# Maturing an antibody against an archaeal DUF167-domain protein, swap by swap

The surface this binder covers is a mixed one. Part of it is oily, formed by strand residues and the end of a helix. Beside that runs a polar loop with an acidic residue and a proline, and more acidic side chains sit around the edges. A good partner has to bury grease, answer negative charge and hydrogen-bond to exposed backbone, all at once.

The target is a DUF167 domain-containing protein from a Candidatus Woesearchaeota archaeon. The binder is an antibody Fv, with a heavy chain (HC) and a light chain (LC). Every structure and every outcome here is computed, not measured in a laboratory.

Target sequence: MRISVKVRLNKNESRLEAGESPGSYTAFIKSQPVEGKANAELIKLVKKELKCRKAPRIISGKASKNKVLEV

Starting binder, heavy chain then light chain: VH: QVQLQQSGAELVKPGASVKLSCTPSGFTWKHQIIQWVKQRPEQGLEWIGRIHVLLRSTKYDPKFQGKATITADTSSNTAYLQLSSLTSEDTAVYYCASYYFDSSVNVLRSYWGQGTTVTVSS VL: DIEMTQSPSSLGVSVGEKVTMSCKSSQNLLGFYNDKNSLAWYQQKPGQSPKLLIYWASNRYSGVPDRFTGTGSGTDFTLTISSVKAEDLAVYYCQQTKKSPSTFGAGTKLELK

A model of the two together, with the target as the first chain:
């Protein structure tokens, strides 16, 4: 299943918030979107919150705030 | 085949509370958003709020904050709408609706319950 | 809040007629998360639950006849029925799903004559 995720920086917490459109989410992450750390944090967050059996994969937007993940 | 089954009609007194239920048949909750919609007699649709079941996150129209409480119980696969401090303005049909995007076949799945009539009378 | 304005409030039509109805939003509905307009159209017949017709402004829901066409983008959206059938007599609502609260328009009632 594919989801659309908008990534936002939040130094204080890592959190996944549902958007109003189907399959749409905002992910608040602590890591800056540099060096791939933000993407790793995002994958861990989405796996945990959506109770994924396998690690989600970033299908598009690895260097963008707007990502599509396979979950 | 797939249906949202809503609880039966309610006749209640002003000042009381009521809790309405919405149970899907034919699918398991995953990434569904369950929204609740009010429709007063011969009037339009009003969005009350919604819950994302897995995240247990809710949003409400400000007009219904303090009036409506939306919850979900994943073990019973049921969503709830509680209405408190009922007045005649709460007399309406209440719908639950569920949707998610099935990317495996690139289609939206949308389901509406049959509605629950709540009548508030003294 | 995003205000949704539908026009006209009612429309008298004959079977076979082409009809259009408008839905305008107070804010751009281009999706936060994708390039899709977060706008849906619903049909509600007397005594029935609403049924989804169109999502993302222009995508027909499964089983919806091709005489129903959604067009528009940004703030201006149109639902067109190319040749009205008696079974199309209903109230039509638009809903935005870009941001909470996910507001509905007031509806357009389609009536005979």
């Amino acid at each position: 299943m594919r989801i659309s995720v908008k990534v936002r920086l939040n130094k204080n917490e890592s959190r996944l918030e549902a958007g109003e459109s189907p399959g749409s989410y905002t992910a608040f992450i602590k890591s800056q979107p540099v060096e791939g750390k933000a993407n790793a944090e995002l994958i861990k967050l989405v796996k945990k919150e959506l109770k994924c059996r396998k690690a989600p994969r970033i299908i598009s937007g690895k260097a963008s705030k707007n990502k599509v993940l396979e979950v | 085949q797939v249906q949202l089954q809503q609880s039966g009609a309610e006749l209640v007194k002003p000042g009381a509370s009521v809790k309405l239920s919405c149970t899907p048949s034919g699918f398991t909750w995953k990434h569904q958003i369950i929204q609740w919609v009010k429709q007063r007699p011969e009037q339009g649709l009003e969005w009350i709020g919604r819950i994302h079941v897995l995240l247990r996150s809710t949003k409400y129209d400000p007009k219904f904050q303090g009036k409506a409480t939306i919850t979900a119980d994943t073990s019973s696969n049921t969503a709830y709408l509680q209405l408190s401090s009922l007045t005649s303005e709460d007399t309406a049909v209440y719908y639950c609706a569920s949707y998610y995007f099935d990317s495996s076949v690139n289609v939206l799945r949308s389901y509406w319950g049959q509605g629950t009539t709540v009548t508030v009378s003294s | 809040d995003i205000e949704m304005t539908q026009s006209p409030s009612s429309l008298g039509v004959s079977v076979g007629e082409k009809v259009t109805m408008s839905c305008k939003s107070s804010q751009n509905l281009l999706g936060f998360y994708n390039d899709k307009n977060s706008l849906a159209w619903y049909q509600q017949k007397p005594g029935q639950s609403p049924k989804l017709l169109i999502y993302w402004a222009s995508n027909r829901y499964s089983g919806v006849p091709d005489r129903f066409t959604g067009t528009g983008s940004g703030t201006d959206f149109t639902l067109t029925i190319s040749s009205v059938k008696a079974e199309d007599l209903a109230v039509y609502y638009c809903q935005q799903t870009k941001k909470s609260p996910s507001t509905f328009g007031a509806g357009t009632k389609l009536e005979l004559k």

Residues are numbered sequentially along each chain shown, not by an antibody scheme. Binder residues carry HC or LC; the others named belong to the target.

The starting design is the first baseline. In its model, HC L55 nestles among L16, A18, Y25, E49 and L50, with HC L54 beside it on L50 and K51. HC R50 forms a salt bridge with E20 and a hydrogen bond to the backbone of A18. LC Y33 lies over K6, G19, S24 and Y25, and hydrogen-bonds to T26. LC T97 pairs with S21 through its own backbone.

## 1. HC L55V, HC Y100W, LC S102Y

This candidate changes three loops. HC L55, in CDR-H2, fills the oily patch described above. HC Y100, in CDR-H3, only grazes P22, and LC S102, in CDR-L3, only grazes E20.

Judged against the baseline, HC L55V with HC Y100W and LC S102Y is predicted to confer diminished binding to the target. The baseline stays as it is.

The modelled pose shifts. HC V55 now makes only slight contact with R15 and E17, HC W100 brushes Y25, and LC Y102 gains a firmer contact with E20. Valine is smaller than leucine, so it probably fills the oily patch less well, though the three swaps cannot be separated.

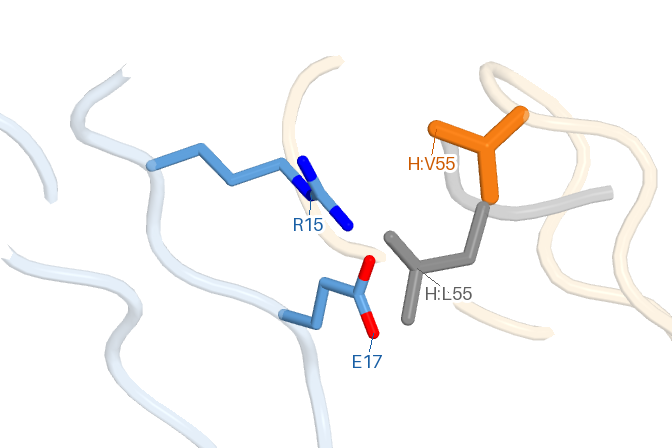
HC L55V near target residues R15 and E17, with the old side chain in gray, the new one in orange and the target in blue; the old binder is laid onto the new pose. Throughout, dashed lines are the polar contacts of just the one model drawn; some don't hold up in repeat predictions, and the text doesn't count them.

## 2. HC L55M, LC T97L, LC S102Y

HC L55 is swapped again, this time for methionine. LC T97, in CDR-L3, hydrogen-bonds to S21 through its backbone, and LC S102 has its slight contact with E20.

If you make HC L55M, LC T97L and LC S102Y together in this binder, predicted binding to the target goes down, and by a large margin. The baseline is unchanged.

The model finds no dependable placement for this candidate, so there are no new contacts to read. Methionine is oily, as leucine is, so loss of grease is not an obvious cause, and the result stays unexplained.

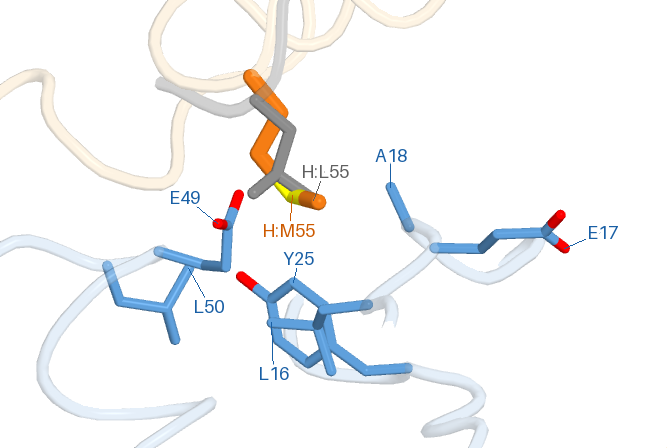
HC L55M beside target residues L16, E17, A18, Y25, E49 and L50.

## 3. HC R50Y, HC Y99T, LC Y33H

HC R50, in CDR-H2, holds E20 by charge and the backbone of A18 by a hydrogen bond. HC Y99, in CDR-H3, hydrogen-bonds to the backbone of E20 and rests on P22. LC Y33, in CDR-L1, covers K6, G19, S24 and Y25, and bonds to T26.

Our model estimates that HC R50Y, HC Y99T and LC Y33H together diminish binding. The baseline stands.

HC Y50 makes only light contact with A18, G19 and E20. HC T99 keeps P22 but not the hydrogen bond. LC H33 keeps S24, Y25 and the T26 bond, and adds one to the backbone of Y25. HC K59 picks up a salt bridge with E20, yet the bonds from LC S38 and LC T97 to S21 vanish. A likely factor is that tyrosine lacks the positive charge arginine offers E20, with HC K59 compensating only in part.

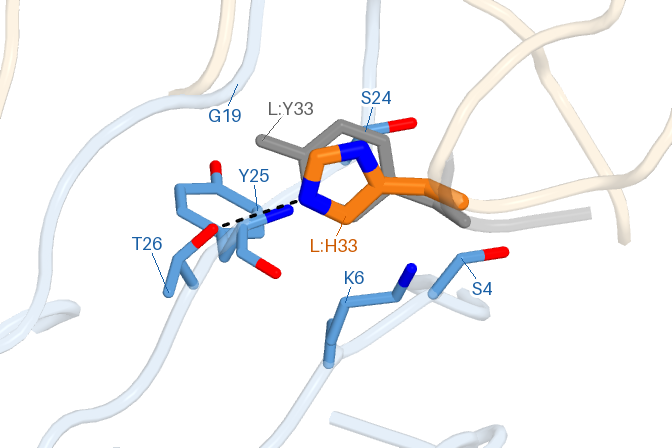
LC Y33H among target residues S4, K6, G19, S24, Y25 and T26.

## 4. HC H31R, HC Y99T, LC S100E

HC H31, in CDR-H1, sits against M1. HC Y99 is swapped for threonine once more, giving up the tyrosine that bonds to the backbone of E20 and covers P22. LC S100, in CDR-L3, lies against E20.

HC H31R, HC Y99T and LC S100E, applied to this binder, are predicted to yield a looser binder of the target. None of the three is carried forward.

HC R31 leaves M1 for L50, touching its side and hydrogen-bonding to its backbone. HC T99 has only a faint contact with P22, and HC L55 gains E17. HC R50 loses both its salt bridge and its hydrogen bond, and LC S38 lets go of S21. LC E100 still rests against E20, and two negative charges side by side probably repel.

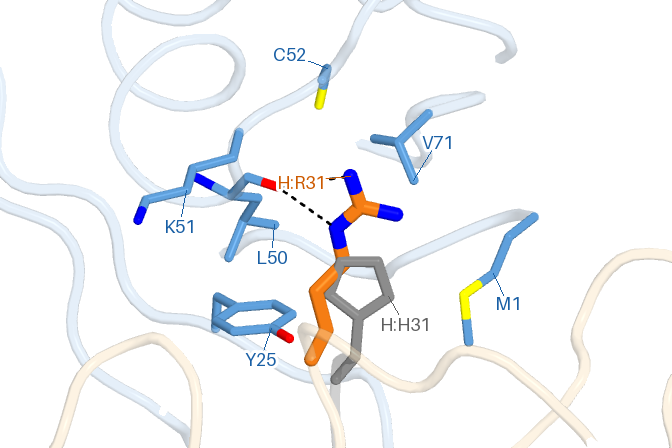
HC H31R near target residues M1, Y25, L50 and K51.

## 5. HC H31E, HC L55M, LC Y33L, LC N34Y

Four swaps arrive together. HC H31 sits on M1, HC L55 fills the oily patch, and LC Y33 spans K6 to Y25 with its bond to T26. LC N34, also in CDR-L1, has a marginal contact with S4.

For the variant carrying HC H31E, HC L55M, LC Y33L and LC N34Y, predicted affinity for the target relative to the baseline falls. The baseline holds.

HC E31 meets M1 and L50 only lightly. HC M55 keeps L16, A18 and Y25 and adds E17, but loses E49 and L50. LC L33 moves to S4, N66, K67 and V68, LC Y34 lies on R2, and LC F32 reaches N66. Meanwhile HC H52 loses its packing against Y25, and HC S103 its bond to the backbone of R2. Leucine has no polar group in its side chain, which probably explains the missing bond to T26.

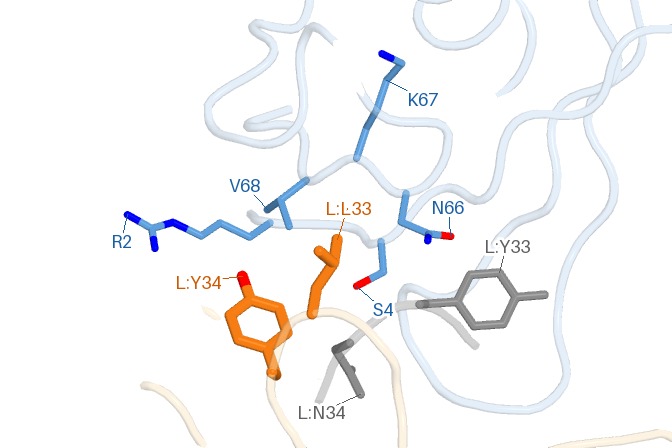
LC Y33L and LC N34Y near target residues R2, S4, N66, K67 and V68, with the old binder laid onto the new pose.

## 6. HC H31Y, HC H52T, HC Y99M

This candidate is all heavy chain. HC H31 contacts M1. HC H52, in CDR-H2, lies against A18 and Y25 and hydrogen-bonds to Y25. HC Y99 holds the backbone of E20 and covers P22.

Judged against the baseline, HC H31Y, HC H52T and HC Y99M together are predicted to confer diminished binding to the target. The baseline remains in place.

HC Y31 still sits on M1, and HC M99 still covers P22 but no longer bonds to E20. HC T52 keeps A18 and loses Y25 altogether. Two light-chain links to S21 also disappear. Threonine is smaller than histidine, which may be why Y25 is left without its partner.

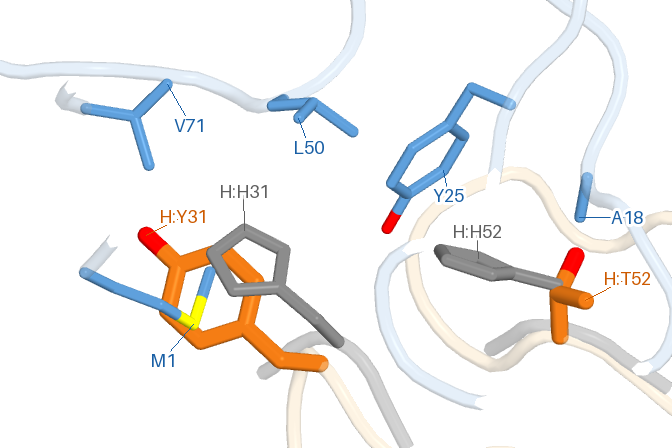
HC H52T and HC H31Y near target residues M1, A18, Y25 and L50.

## 7. HC H31L, HC S57N, HC F101S, LC T97L

HC H31 rests on M1. HC S57, in CDR-H2, scarcely meets A18, and HC F101, in CDR-H3, scarcely meets P22. LC T97 pairs with S21 through its backbone.

If you make HC H31L, HC S57N, HC F101S and LC T97L together in this binder, predicted binding to the target goes up. All four swaps are carried forward as the new baseline.

HC L31 now touches L50 as well as M1. HC N57 lies against E17 and hydrogen-bonds to the backbone of A18, and HC S101 settles on P22. HC L55 gives up A18. LC L97 keeps both of its bonds to S21, as expected when the backbone makes them. Asparagine's larger polar side chain probably helps at HC 57, but no variant isolates any of the four.

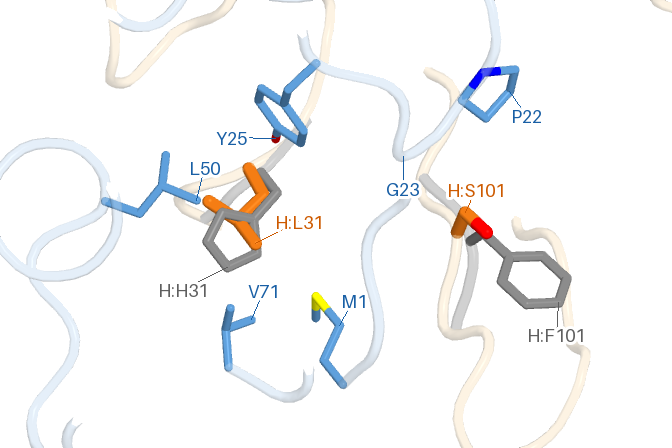
HC H31L and HC F101S near target residues M1, P22, Y25 and L50.

## 8. HC L31S, HC L54T, HC Y99L, LC N34L

In the new baseline, HC L31 touches M1 and L50, HC L54 covers L50 and K51, and HC Y99 rests on P22. LC N34 has no lasting contact with the target.

Our model estimates that HC L31S, HC L54T, HC Y99L and LC N34L together do not change binding. The baseline is kept.

HC S31 makes only passing contact with Y25 and L50, HC T54 keeps L50 alone, and HC L99 thins out over P22. LC L34 still touches nothing steadily. HC Y100 loses M1, and LC Y33 loses Y25 and T26. In return, HC L55 regains A18, and LC F32 gains S4 and K6. These oily contacts may offset the losses.

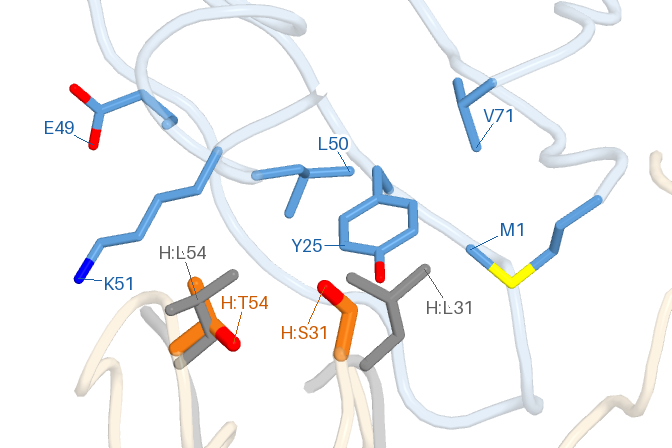
HC L31S and HC L54T near target residues M1, Y25, E49, L50 and K51.

## 9. HC L54Y, HC K59T, HC Y99D, LC K98Y

HC L54 covers L50 and K51, and HC Y99 sits on P22. HC K59, in CDR-H2, has a faint contact with E20, and LC K98, in CDR-L3, has faint contacts with E20 and S21.

HC L54Y, HC K59T, HC Y99D and LC K98Y, applied to this binder, are predicted to yield a far looser binder of the target. The baseline does not move.

No trustworthy pose emerges, so the new contacts are unknown. One plausible factor is the aspartate at HC 99, which brings negative charge close to the acidic E20.

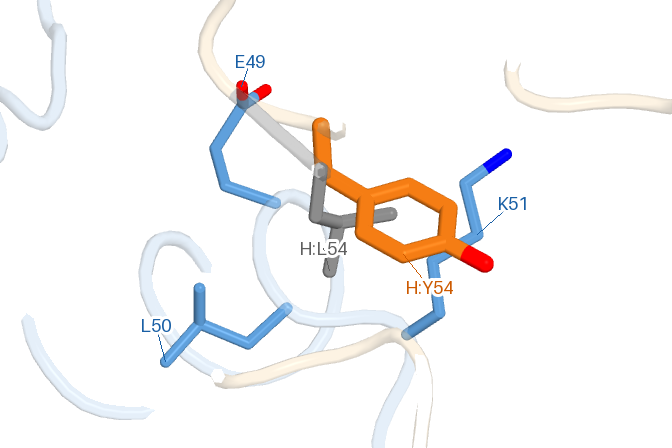
HC L54Y beside target residues E49, L50 and K51.

## 10. HC S101W, LC F32G, LC K98H

HC S101 rests on P22. LC F32, in CDR-L1, has slight contact with K6 and N66, and LC K98 has slight contact with E20 and S21.

For the variant with HC S101W, LC F32G and LC K98H, predicted affinity for the target relative to the baseline rises. These three swaps join the earlier four in a new baseline.

HC W101 covers P22, LC G32 still brushes K6 and N66, and LC H98 now meets only E20, lightly. HC K59 gains a salt bridge with E17. HC L31 loses L50, and LC L97 drops one of its two bonds to S21. Tryptophan offers proline a much larger aromatic surface than serine does, which probably helps, though the gain belongs to the set.

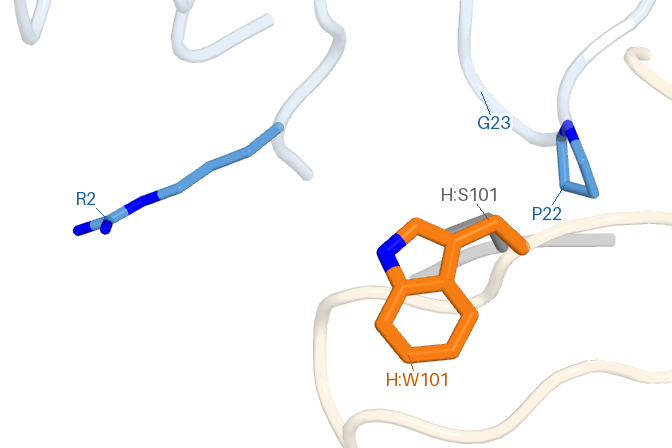
HC S101W near target residues R2, P22 and G23.

## 11. HC L55D, LC S38T, LC L97A, LC K99M

HC L55 now contacts L16, E17, Y25, E49 and L50. LC S38, in CDR-L1, hydrogen-bonds to S21, and LC L97 pairs with S21 through its backbone. LC K99, in CDR-L3, lightly meets E20.

Judged against the baseline, HC L55D with LC S38T, LC L97A and LC K99M is predicted to confer greatly diminished binding to the target. The baseline stays.

Again the model cannot place the binder with confidence. An aspartate at HC 55 would put a negative charge near E17 and E49, a likely source of repulsion.

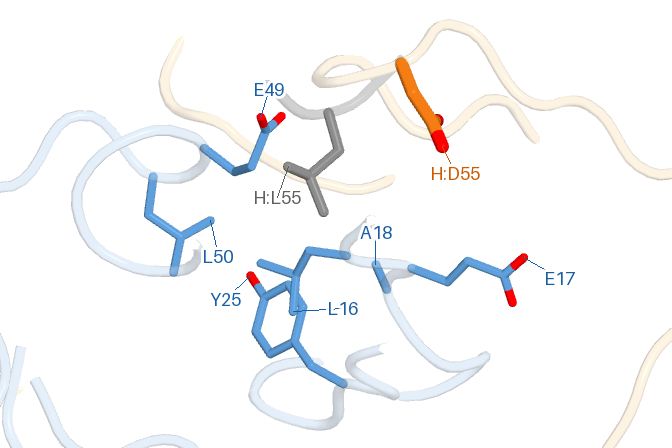
HC L55D among target residues L16, E17, A18, Y25, E49 and L50.

## 12. HC V53M, HC Y100F, HC S103L

HC V53, in CDR-H2, has no steady contact with the target. HC Y100 rests on M1. HC S103, in CDR-H3, lies against R2 and hydrogen-bonds to its backbone.

If you make HC V53M, HC Y100F and HC S103L together in this binder, predicted binding to the target goes down. The baseline is retained.

HC M53 still touches nothing steadily, and HC F100 loses M1. HC L103 takes up M1 and abandons R2, while LC S38 loses S21. Leucine's side chain cannot hydrogen-bond, so the link to R2 is probably missed.

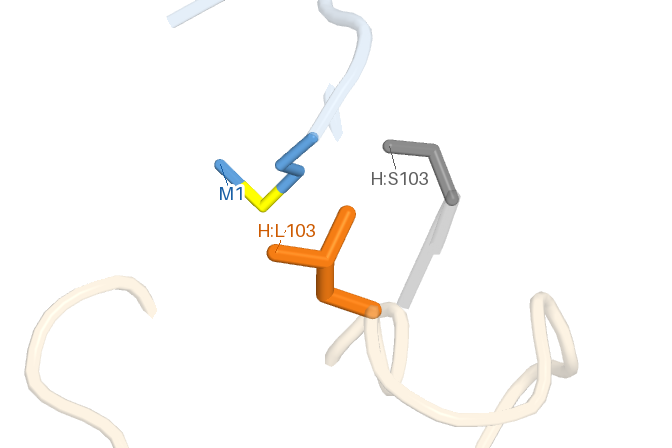
HC S103L beside target residue M1, with the old binder laid onto the new pose.

## 13. HC R56K, HC S103L, LC G31L

HC S103, holding R2, is swapped for leucine again. HC R56, in CDR-H2, and LC G31, in CDR-L1, have no steady contact with the target.

Our model estimates that HC R56K, HC S103L and LC G31L together diminish binding. The baseline is untouched.

HC L103 again trades R2 for M1. HC K56 stays clear of the target, and LC L31 just reaches S21. LC Y33 gains S4 but loses K6 and G19, and LC L97 regains its second bond to S21. HC K59 loses its salt bridge with E17, and losing that pairing of opposite charges probably costs something.

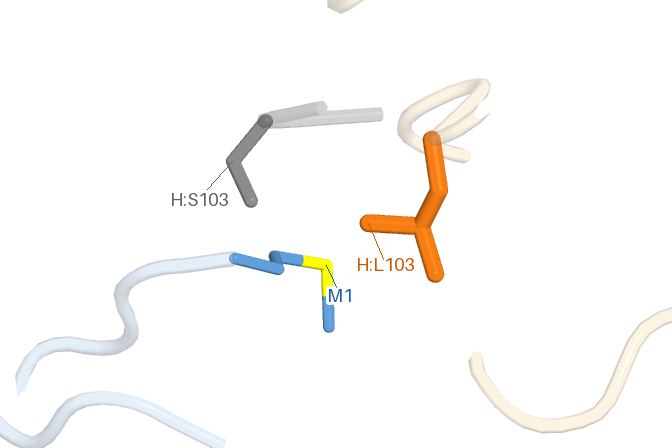
HC S103L beside target residue M1 in this second setting, with the old binder laid onto the new pose.

## 14. HC L55K, LC N34Y, LC L97N, LC S102N

HC L55 sits in the oily patch. LC N34 now has slight contacts with S4, S21 and S24, LC L97 pairs with S21 through its backbone, and LC S102 hydrogen-bonds to E20.

HC L55K, LC N34Y, LC L97N and LC S102N, applied to this binder, are predicted to yield a much looser binder of the target. The baseline remains.

The model offers no reliable pose. Lysine could in principle attract E17 and E49, but a charged side chain probably sits poorly against L16 and L50.

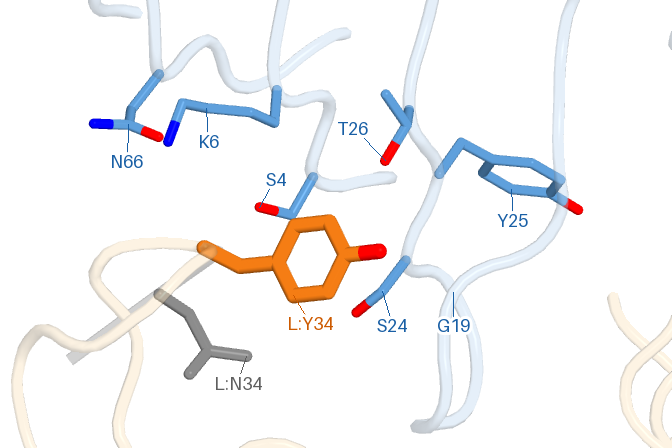
LC N34Y near target residues S4, K6, S21, S24 and N66's neighborhood.

## 15. HC S103L, LC G31L, LC G32W

HC S103 holds R2 by packing and a backbone-directed hydrogen bond. LC G31 has no steady contact, and LC G32 only skims K6 and N66.

For the variant with HC S103L, LC G31L and LC G32W, predicted affinity for the target relative to the baseline falls. The baseline is not replaced.

HC L103 once more moves to M1. LC L31 rests on S21, LC W32 covers N66 and V68, and HC L55 gains A18. LC Y33 gains S4 but loses K6, G19 and Y25. The added bulk in CDR-L1 probably pushes LC Y33 off its usual ground.

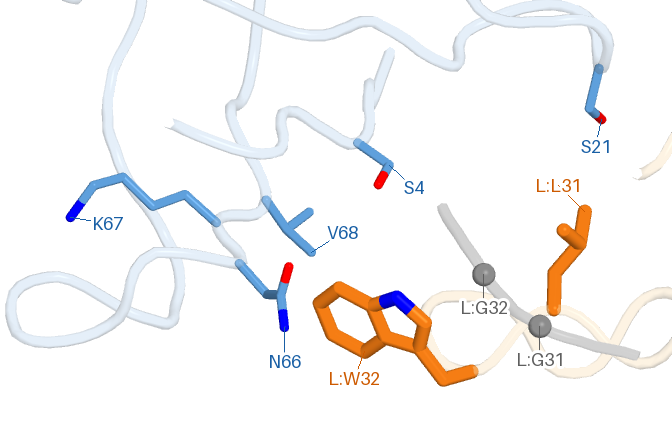
LC G32W and LC G31L near target residues S4, S21, N66, K67 and V68, with the old binder laid onto the new pose.

## The best design

The overall best is the candidate from trial 10, predicted to bind better than the starting design. It differs from the start by HC H31L, HC S57N, HC F101W, LC F32G, LC T97L and LC K98H. Confidence in its modelled interface is moderate.

Best binder, heavy chain then light chain: VH: QVQLQQSGAELVKPGASVKLSCTPSGFTWKLQIIQWVKQRPEQGLEWIGRIHVLLRNTKYDPKFQGKATITADTSSNTAYLQLSSLTSEDTAVYYCASYYWDSSVNVLRSYWGQGTTVTVSS VL: DIEMTQSPSSLGVSVGEKVTMSCKSSQNLLGGYNDKNSLAWYQQKPGQSPKLLIYWASNRYSGVPDRFTGTGSGTDFTLTISSVKAEDLAVYYCQQLHKSPSTFGAGTKLELK

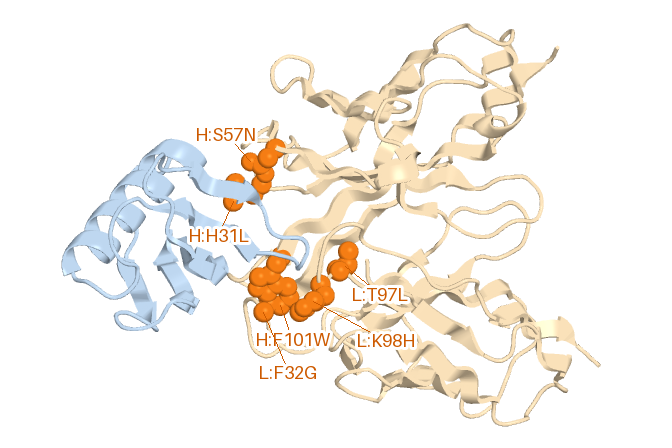
The whole final complex, with the target in pale blue, the binder in pale orange and the side chains that differ from the start as orange spheres.

## What this target wants from a binder

The predictions favor leucine at HC 55, against L16, Y25 and L50. Valine, methionine, aspartate and lysine there all appear in weaker candidates, and both charged versions fall far. Each came with other swaps, so the pattern is suggestive, not proven.

Around the acidic residues, they favor positive charge: HC R50 facing E20 and HC K59 facing E17. Added negative charge near E20, at LC 100 or HC 99, appears only in losing sets. HC N57 adds a polar hold on the backbone beside E17.

At HC 103, they favor a small polar serine that bonds to the backbone of R2. Leucine there turns to M1 and loses in three different settings, though never alone. Over P22, a broad aromatic at HC 101 looks favorable, while HC 99 is less clear: tyrosine is kept, yet leucine sits in a set that breaks even.

On the light chain, they favor tyrosine at position 33, which combines broad contact with a bond to T26, and serine at 38, which bonds to S21. Bulk at LC 31 and 32 is best avoided. LC 97 works through its backbone, so leucine is accepted there, although it also appears in one failed set. HC 31 looks forgiving: leucine is in the best design, but serine appears in the set that breaks even.